The target was the acyl carrier protein from Actinomycetes.

Target sequence: MQAIAERVSVLLSDQFKVKPETIASEVTLGKLSFDSLVLIELGLVLDKEFGVEIADGELTEQHTLDDLVQLLSAKGAAV

Starting antibody Fv, numbered sequentially along each chain: VH: QVQLQQSGPRLVRPSQTLSLTCAISGDSITRSKIAWSWIRQSPSRGLEWLGRTLLHGQWINDYAVSVKSRITVNPDTSRNQFTLQLNSVTPEDTALYYCARETFTESGIYTDYWGQGTLVTVSS VL: QSALTQPASVSGSPGQSITISCTGTSSNIGARDAVSWYQQHPDKAPKVLLYDVSKRPSGVSSRFSGSKSGNTASLTISGLQAEDQADYHCSSVDRSYKTVFGGGTKLTVL

All structures and binding outcomes here were predicted by computation, and none was measured.

With heavy-chain His56Lys + Thr105Lys, affinity for the target was predicted to decrease, so the starting design remained the parent. His56, in CDR-H2, had rested against target Ile40 and Asp56, while Thr105, in CDR-H3, had only grazed target Glu41 and Leu44. Lysines near those carboxylates looked reasonable, but the mutant could not be placed reliably on the target, leaving no contacts to interpret.

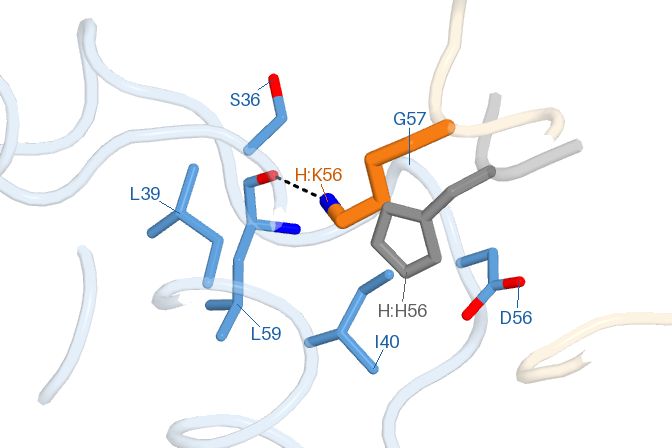
Heavy-chain His56Lys, with the old side chain gray, the new one orange, and target residues including Ile40 and Asp56 blue. Dashes in these pictures mark polar contacts in a single prediction; the text follows the consensus of the predictions, so the two can differ.

When the binder carried heavy-chain Leu55Tyr + light-chain Tyr97Leu, its predicted affinity rose sharply, and this mutant became the parent. In CDR-L3, Tyr97 had packed against target Leu37, whereas Leu97 met both Leu37 and Val38. Heavy-chain Ile60 also reached target Leu37. Position 55, in CDR-H2, skimmed target Asp56 with either side chain. The contacts suggested a better aliphatic fit against the target helix, although neither mutation was tested alone.

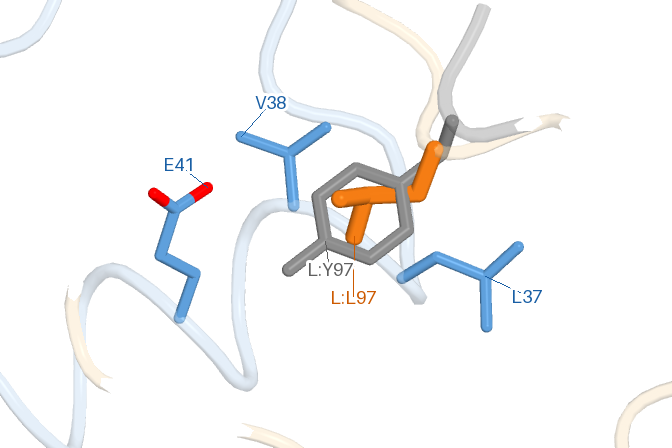
Light-chain Tyr97Leu beside target Leu37, Val38 and Glu41.

Heavy-chain Leu54Tyr + light-chain Leu97Met was a computed regression from the parent and was dropped. In CDR-H2, Tyr54 kept the leucine's contact with target Leu37 and added Ser36 and Ile40, but Met97 gave up target Val38. Heavy-chain Lys33 and His56 gained contacts, while heavy-chain Ser32 lost its hydrogen bond to target Asp56, and heavy-chain Ile60 and Asp62 left target Leu37. The looser enclosure of Leu37 and Val38 may have outweighed the gains.

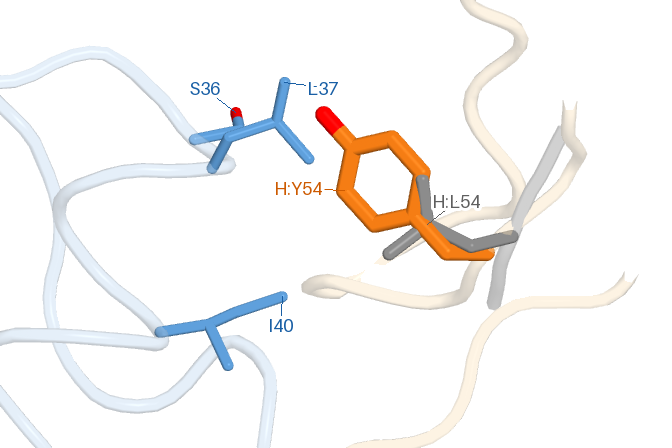
Heavy-chain Leu54Tyr with target Ser36, Leu37 and Ile40.

With heavy-chain His56Arg + light-chain Ser96Ile, affinity was expected to decrease greatly, and the parent stood. Besides its packing, His56 had hydrogen-bonded to the backbone of target Gly57, and Ser96 had lain at the fringe of target Asp35, Leu37 and Val38. The mutant gave no trustworthy model of the complex, so the cause stayed unresolved.

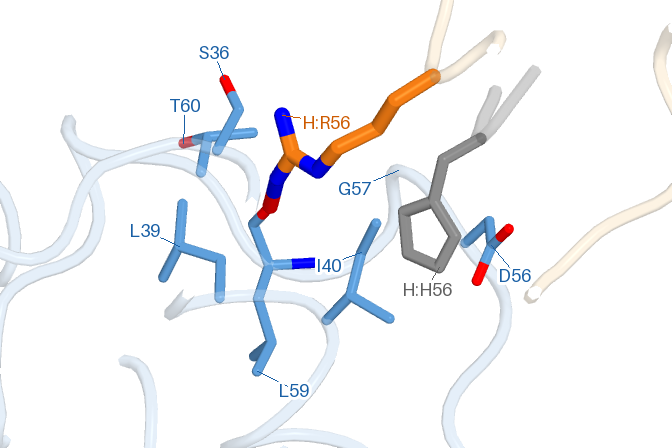
Heavy-chain His56Arg near target Ser36, Ile40, Asp56 and Gly57.

Once the binder carried heavy-chain Phe104Tyr + light-chain Arg95Gln, its modelled affinity fell steeply, and both were discarded. Phe104, in CDR-H3, had spanned target Leu37 and Ile40, but tyrosine held only Ile40, and heavy-chain Leu54 also shifted from Leu37 to Ile40. Arg95 had brushed target Phe16 and Val38, and glutamine brushed only Val38. A hydroxyl is costly to bury among hydrocarbons, which could explain the retreat from Leu37, though losing the arginine may also have mattered.

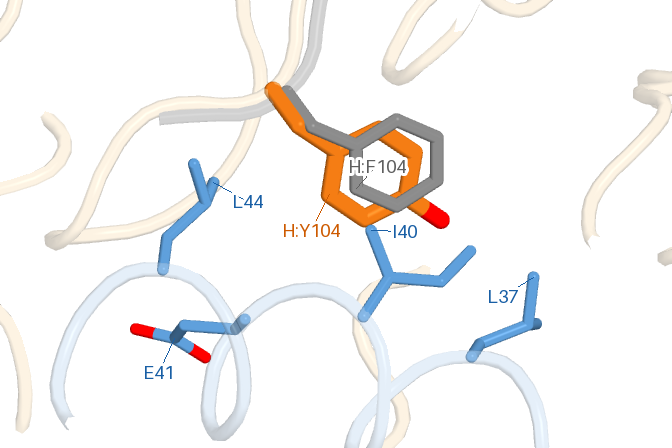
Heavy-chain Phe104Tyr with target Leu37, Ile40, Glu41 and Leu44.

Heavy-chain Gly57Arg + Ser107Thr was a large predicted step back from the parent and was not kept. The CDR-H2 glycine had scarcely met target Asp56 and Gly57, and arginine packed against the latter. In CDR-H3, Thr107 added a faint touch on target Gln15 to the serine's on Glu41. These small contact changes did not explain so large a loss.

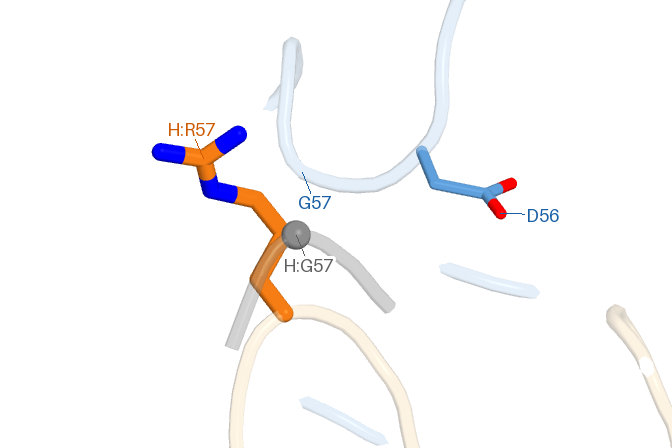
Heavy-chain Gly57Arg beside target Asp56 and Gly57.

With heavy-chain His56Tyr + Gly57Ile, affinity was predicted to stay about the same, and the parent was retained. Tyr56 preserved the histidine's contacts, reached target Ser36 and added a hydrogen bond to the backbone of target Leu59. Ile57 settled against target Gly57, while heavy-chain Ile60 left target Leu37. More contact with this target loop thus brought no evident net benefit.

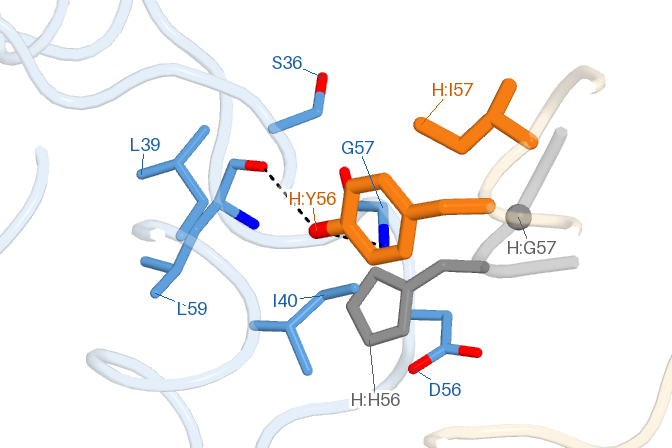
Heavy-chain His56Tyr + Gly57Ile with target Ser36, Ile40, Asp56, Gly57 and Leu59.

When the binder carried light-chain Arg95Val + Leu97Tyr, its computed affinity fell far below that of the parent, which stayed. Val95 lost even the arginine's glancing contacts. The restored Tyr97 lay against target Leu37, Val38 and Glu41 and hydrogen-bonded to Glu41, but heavy-chain Ile60 came away from Leu37. The ring may have fitted this spot less comfortably than leucine despite the added bond.

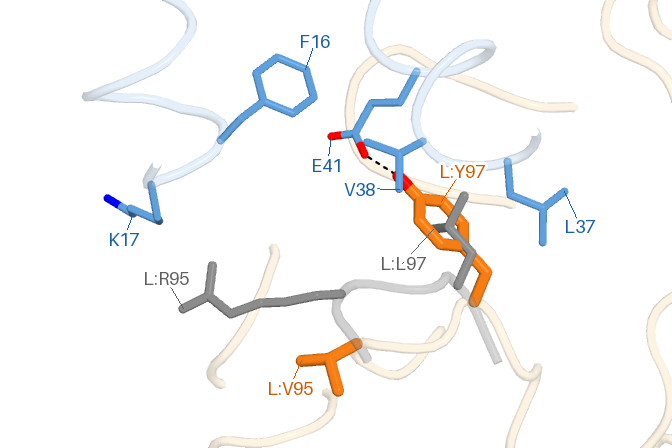
Light-chain Arg95Val + Leu97Tyr with target Phe16, Lys17, Leu37, Val38 and Glu41.

Heavy-chain Thr105Tyr + light-chain Leu97Tyr was modelled as a severe regression and was set aside. Tyr105 merely grazed target Leu44. Tyr97 again bonded to target Glu41, this time without packing against Val38, while heavy-chain Ile60 and Glu106 lost target Leu37 and Val45, respectively. Both reversions to Tyr97 had retained heavy-chain Tyr55, which pointed to Leu97 as the useful half of the earlier gain, although each carried a second mutation.

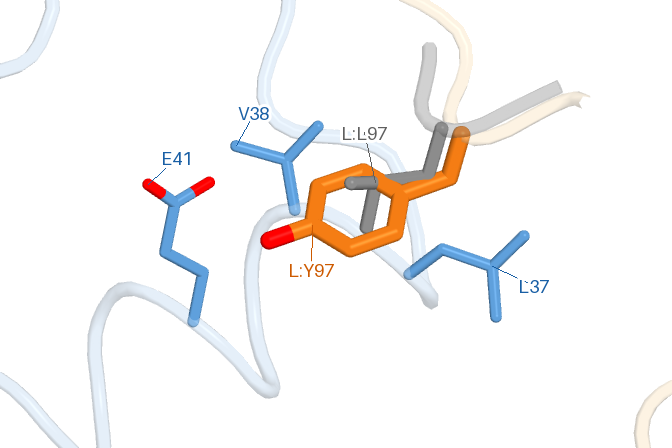
Light-chain Leu97Tyr beside target Leu37, Val38 and Glu41.

With heavy-chain Phe104Trp + light-chain Ser96Phe, predicted affinity decreased sharply, leaving the parent in place. Trp104 still covered target Leu37 and Ile40, reached Glu41 and hydrogen-bonded to the Leu37 backbone, whereas Phe96 hardly touched Leu37. Heavy-chain Ile60 lost target Leu37, and heavy-chain Glu106 lost target Leu44. The extra bulk may have eased neighbouring side chains off the helix.

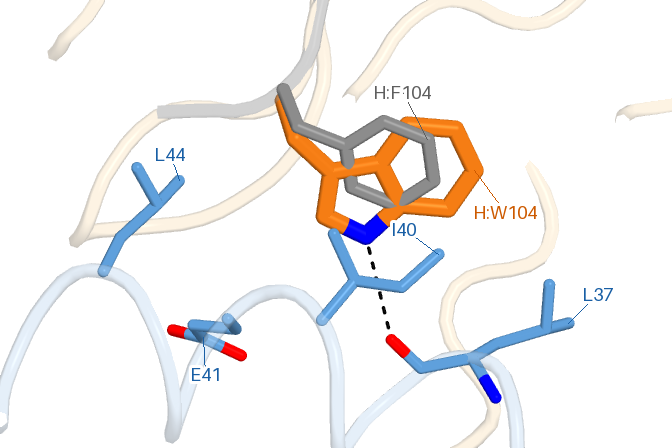
Heavy-chain Phe104Trp with target Leu37, Ile40, Glu41 and Leu44.

When the binder carried heavy-chain Glu106Ala + light-chain Arg95Leu, its predicted affinity rose, making this mutant the new parent. Glu106, in CDR-H3, had lain along target Leu44, Val45 and Lys48, forming a salt bridge with the lysine. Alanine gave up the bridge and Val45, and heavy-chain Ile60 left target Leu37. In return, Leu95 packed against target Lys17, and the backbone of heavy-chain Gly108 hydrogen-bonded to target Glu41. Exposed salt bridges often contribute little, and a smaller residue may have let the loop settle. Equally, leucine may have suited the neighbourhood of a lysine better than a positively charged arginine did.

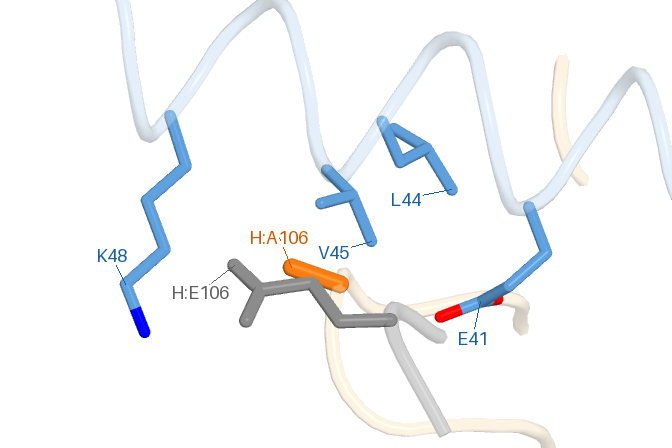
Heavy-chain Glu106Ala with target Glu41, Leu44, Val45 and Lys48.

Heavy-chain His56Arg + Thr105Ser was a computed regression from this new parent and was dropped. Arg56 kept target Ile40 and bonded to the backbone of target Ser36, but abandoned the histidine's contacts with target Asp56 and Gly57. Heavy-chain Lys33 also lost its salt bridge to that aspartate. Since Ser105 stayed as peripheral as threonine, release of the target loop seemed the likelier cause.

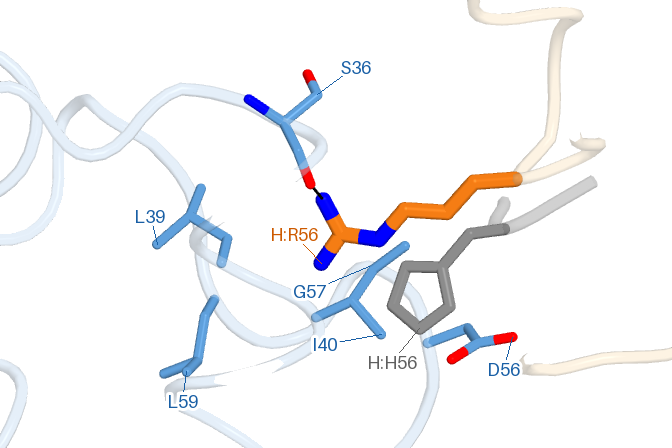
Heavy-chain His56Arg with target Ser36, Ile40, Asp56 and Gly57.

With heavy-chain His56Tyr + Thr105Phe, affinity was expected to decrease greatly, and neither was carried forward. Tyr56 lay against target Ile40, Asp56 and Gly57, its hydrogen bond moving from the Gly57 backbone to that of Leu59. Phe105 remained marginal, but neighbouring heavy-chain Ala106 exchanged target Leu44 and Lys48 for Val45. Because Tyr56 had been tolerated in another pairing, suspicion fell on the ring at 105 disturbing CDR-H3.

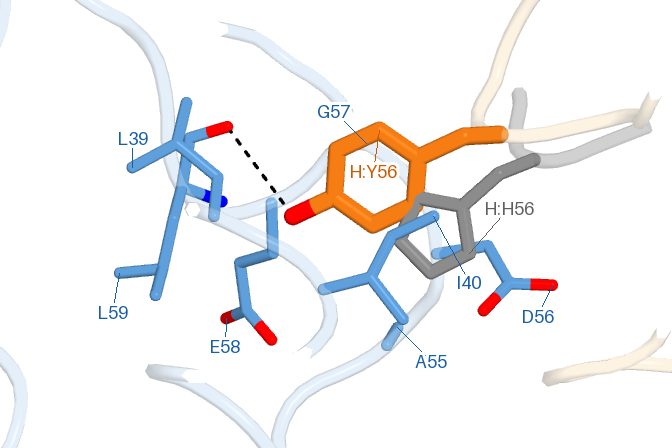
Heavy-chain His56Tyr near target Ile40, Asp56, Gly57 and Leu59.

Once the binder carried heavy-chain Gly57Arg + light-chain Leu97His, its modelled affinity fell, and the parent was kept. Where glycine had made no lasting contact, Arg57 met target Gly57 and Thr60 and formed a salt bridge with target Glu61. His97 retained target Leu37 and Val38 and bonded to Glu41. However, heavy-chain His56 and Gly108 lost their hydrogen bonds, and light-chain Leu95 left target Lys17. The new polar contacts apparently did not repay those losses.

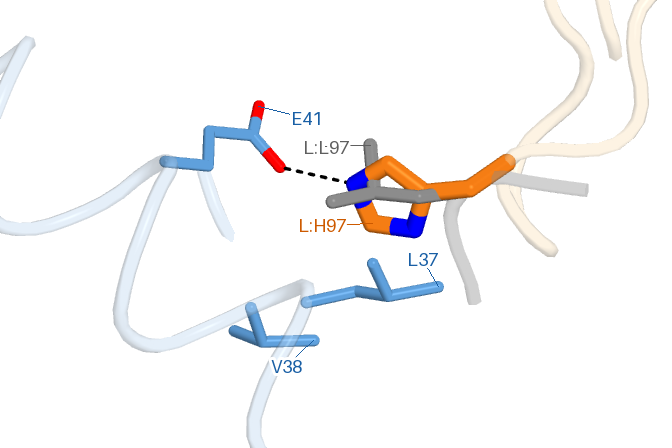
Light-chain Leu97His beside target Leu37, Val38 and Glu41.

Heavy-chain Lys33Arg + Ser107Val was a predicted step back and was discarded. In CDR-H1, Arg33 still touched target Leu44, but switched its salt bridge from target Asp56 to Asp47 and bonded to the backbone of target Ile54. Val107 preserved the serine's backbone hydrogen bond to target Glu41. Heavy-chain Leu54 and His56 gained contacts, yet heavy-chain Ala106 lost target Leu44 and Lys48. The longer arginine may have favored a less useful arrangement, or the branched valine may have shifted CDR-H3.

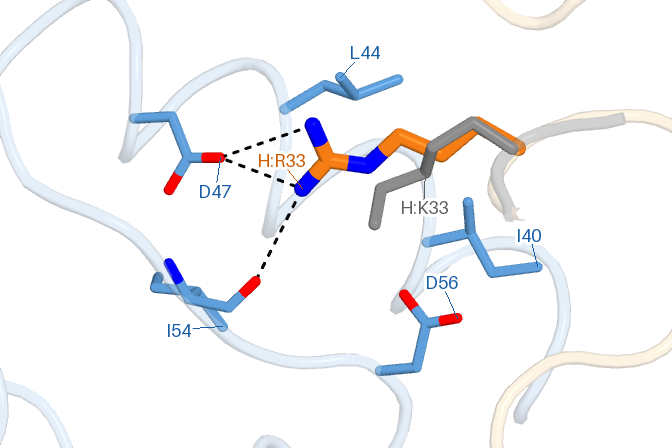
Heavy-chain Lys33Arg with target Leu44, Asp47, Ile54 and Asp56.

With heavy-chain Ile60Asn + Thr105Ser, computed affinity decreased steeply, and the parent stood. In this parent, Ile60 of CDR-H2 had packed against target Ser36, and asparagine replaced that packing with a hydrogen bond. Ser105 only skimmed target Leu44. Elsewhere, heavy-chain Lys33 lost its salt bridge, and heavy-chain Phe104 and Ala106 left target Leu37 and Leu44, respectively. Such scattered losses suggested a shift across the interface, which neither mutation clearly accounted for.

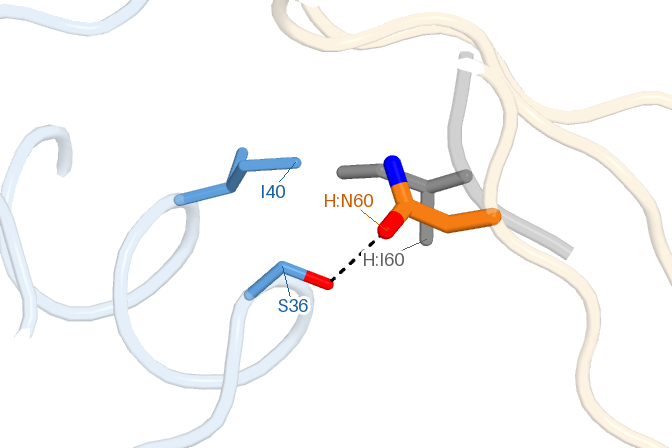
Heavy-chain Ile60Asn beside target Ser36 and Ile40.

The best design therefore carried heavy-chain Leu55Tyr + Glu106Ala and light-chain Arg95Leu + Tyr97Leu. It was predicted to bind far better than the starting Fv, with a confidently modelled interface.

Final sequence: VH: QVQLQQSGPRLVRPSQTLSLTCAISGDSITRSKIAWSWIRQSPSRGLEWLGRTLYHGQWINDYAVSVKSRITVNPDTSRNQFTLQLNSVTPEDTALYYCARETFTASGIYTDYWGQGTLVTVSS VL: QSALTQPASVSGSPGQSITISCTGTSSNIGARDAVSWYQQHPDKAPKVLLYDVSKRPSGVSSRFSGSKSGNTASLTISGLQAEDQADYHCSSVDLSLKTVFGGGTKLTVL

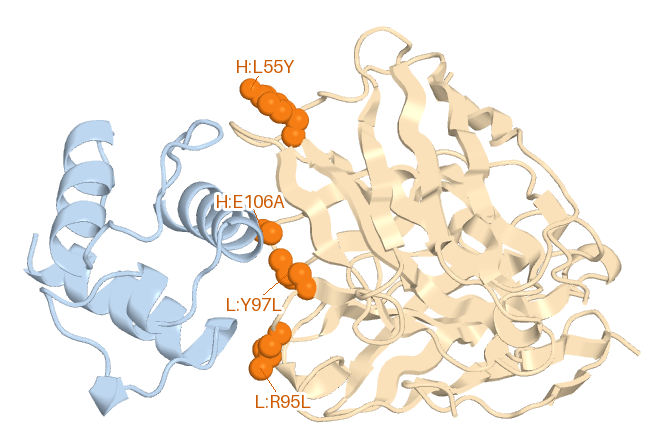
The whole final complex, with the target pale blue, the binder pale orange and the side chains that differ from the start as orange spheres.

Overall, the predictions favored moderately sized hydrophobic side chains around target Leu37, Val38 and Ile40: heavy-chain Leu54 and Phe104 and light-chain Leu97. Heavy-chain Asp62, from the framework, also lay against target Leu37, and heavy-chain Ile60 against target Ser36. The target loop at Asp56 and Gly57 was held by polar partners, heavy-chain Ser32, Lys33 and His56, while target Glu41 was served by light-chain Arg32 and the backbone of heavy-chain Ser107 and Gly108. A small heavy-chain Ala106 against target Leu44 and Lys48 was favored together with a nonpolar light-chain Leu95 against target Lys17.

Because mutations always came in pairs, the things to avoid remained inferences. The predictions disfavored mutants with lysine or arginine at heavy-chain 56, arginine at heavy-chain 33 or 57, larger side chains at heavy-chain 54, 104 or 105, asparagine at heavy-chain 60, or tyrosine, histidine or methionine at light-chain 97. They generally preferred keeping the existing packing and polar anchors to gaining a new hydrogen bond or salt bridge at their expense.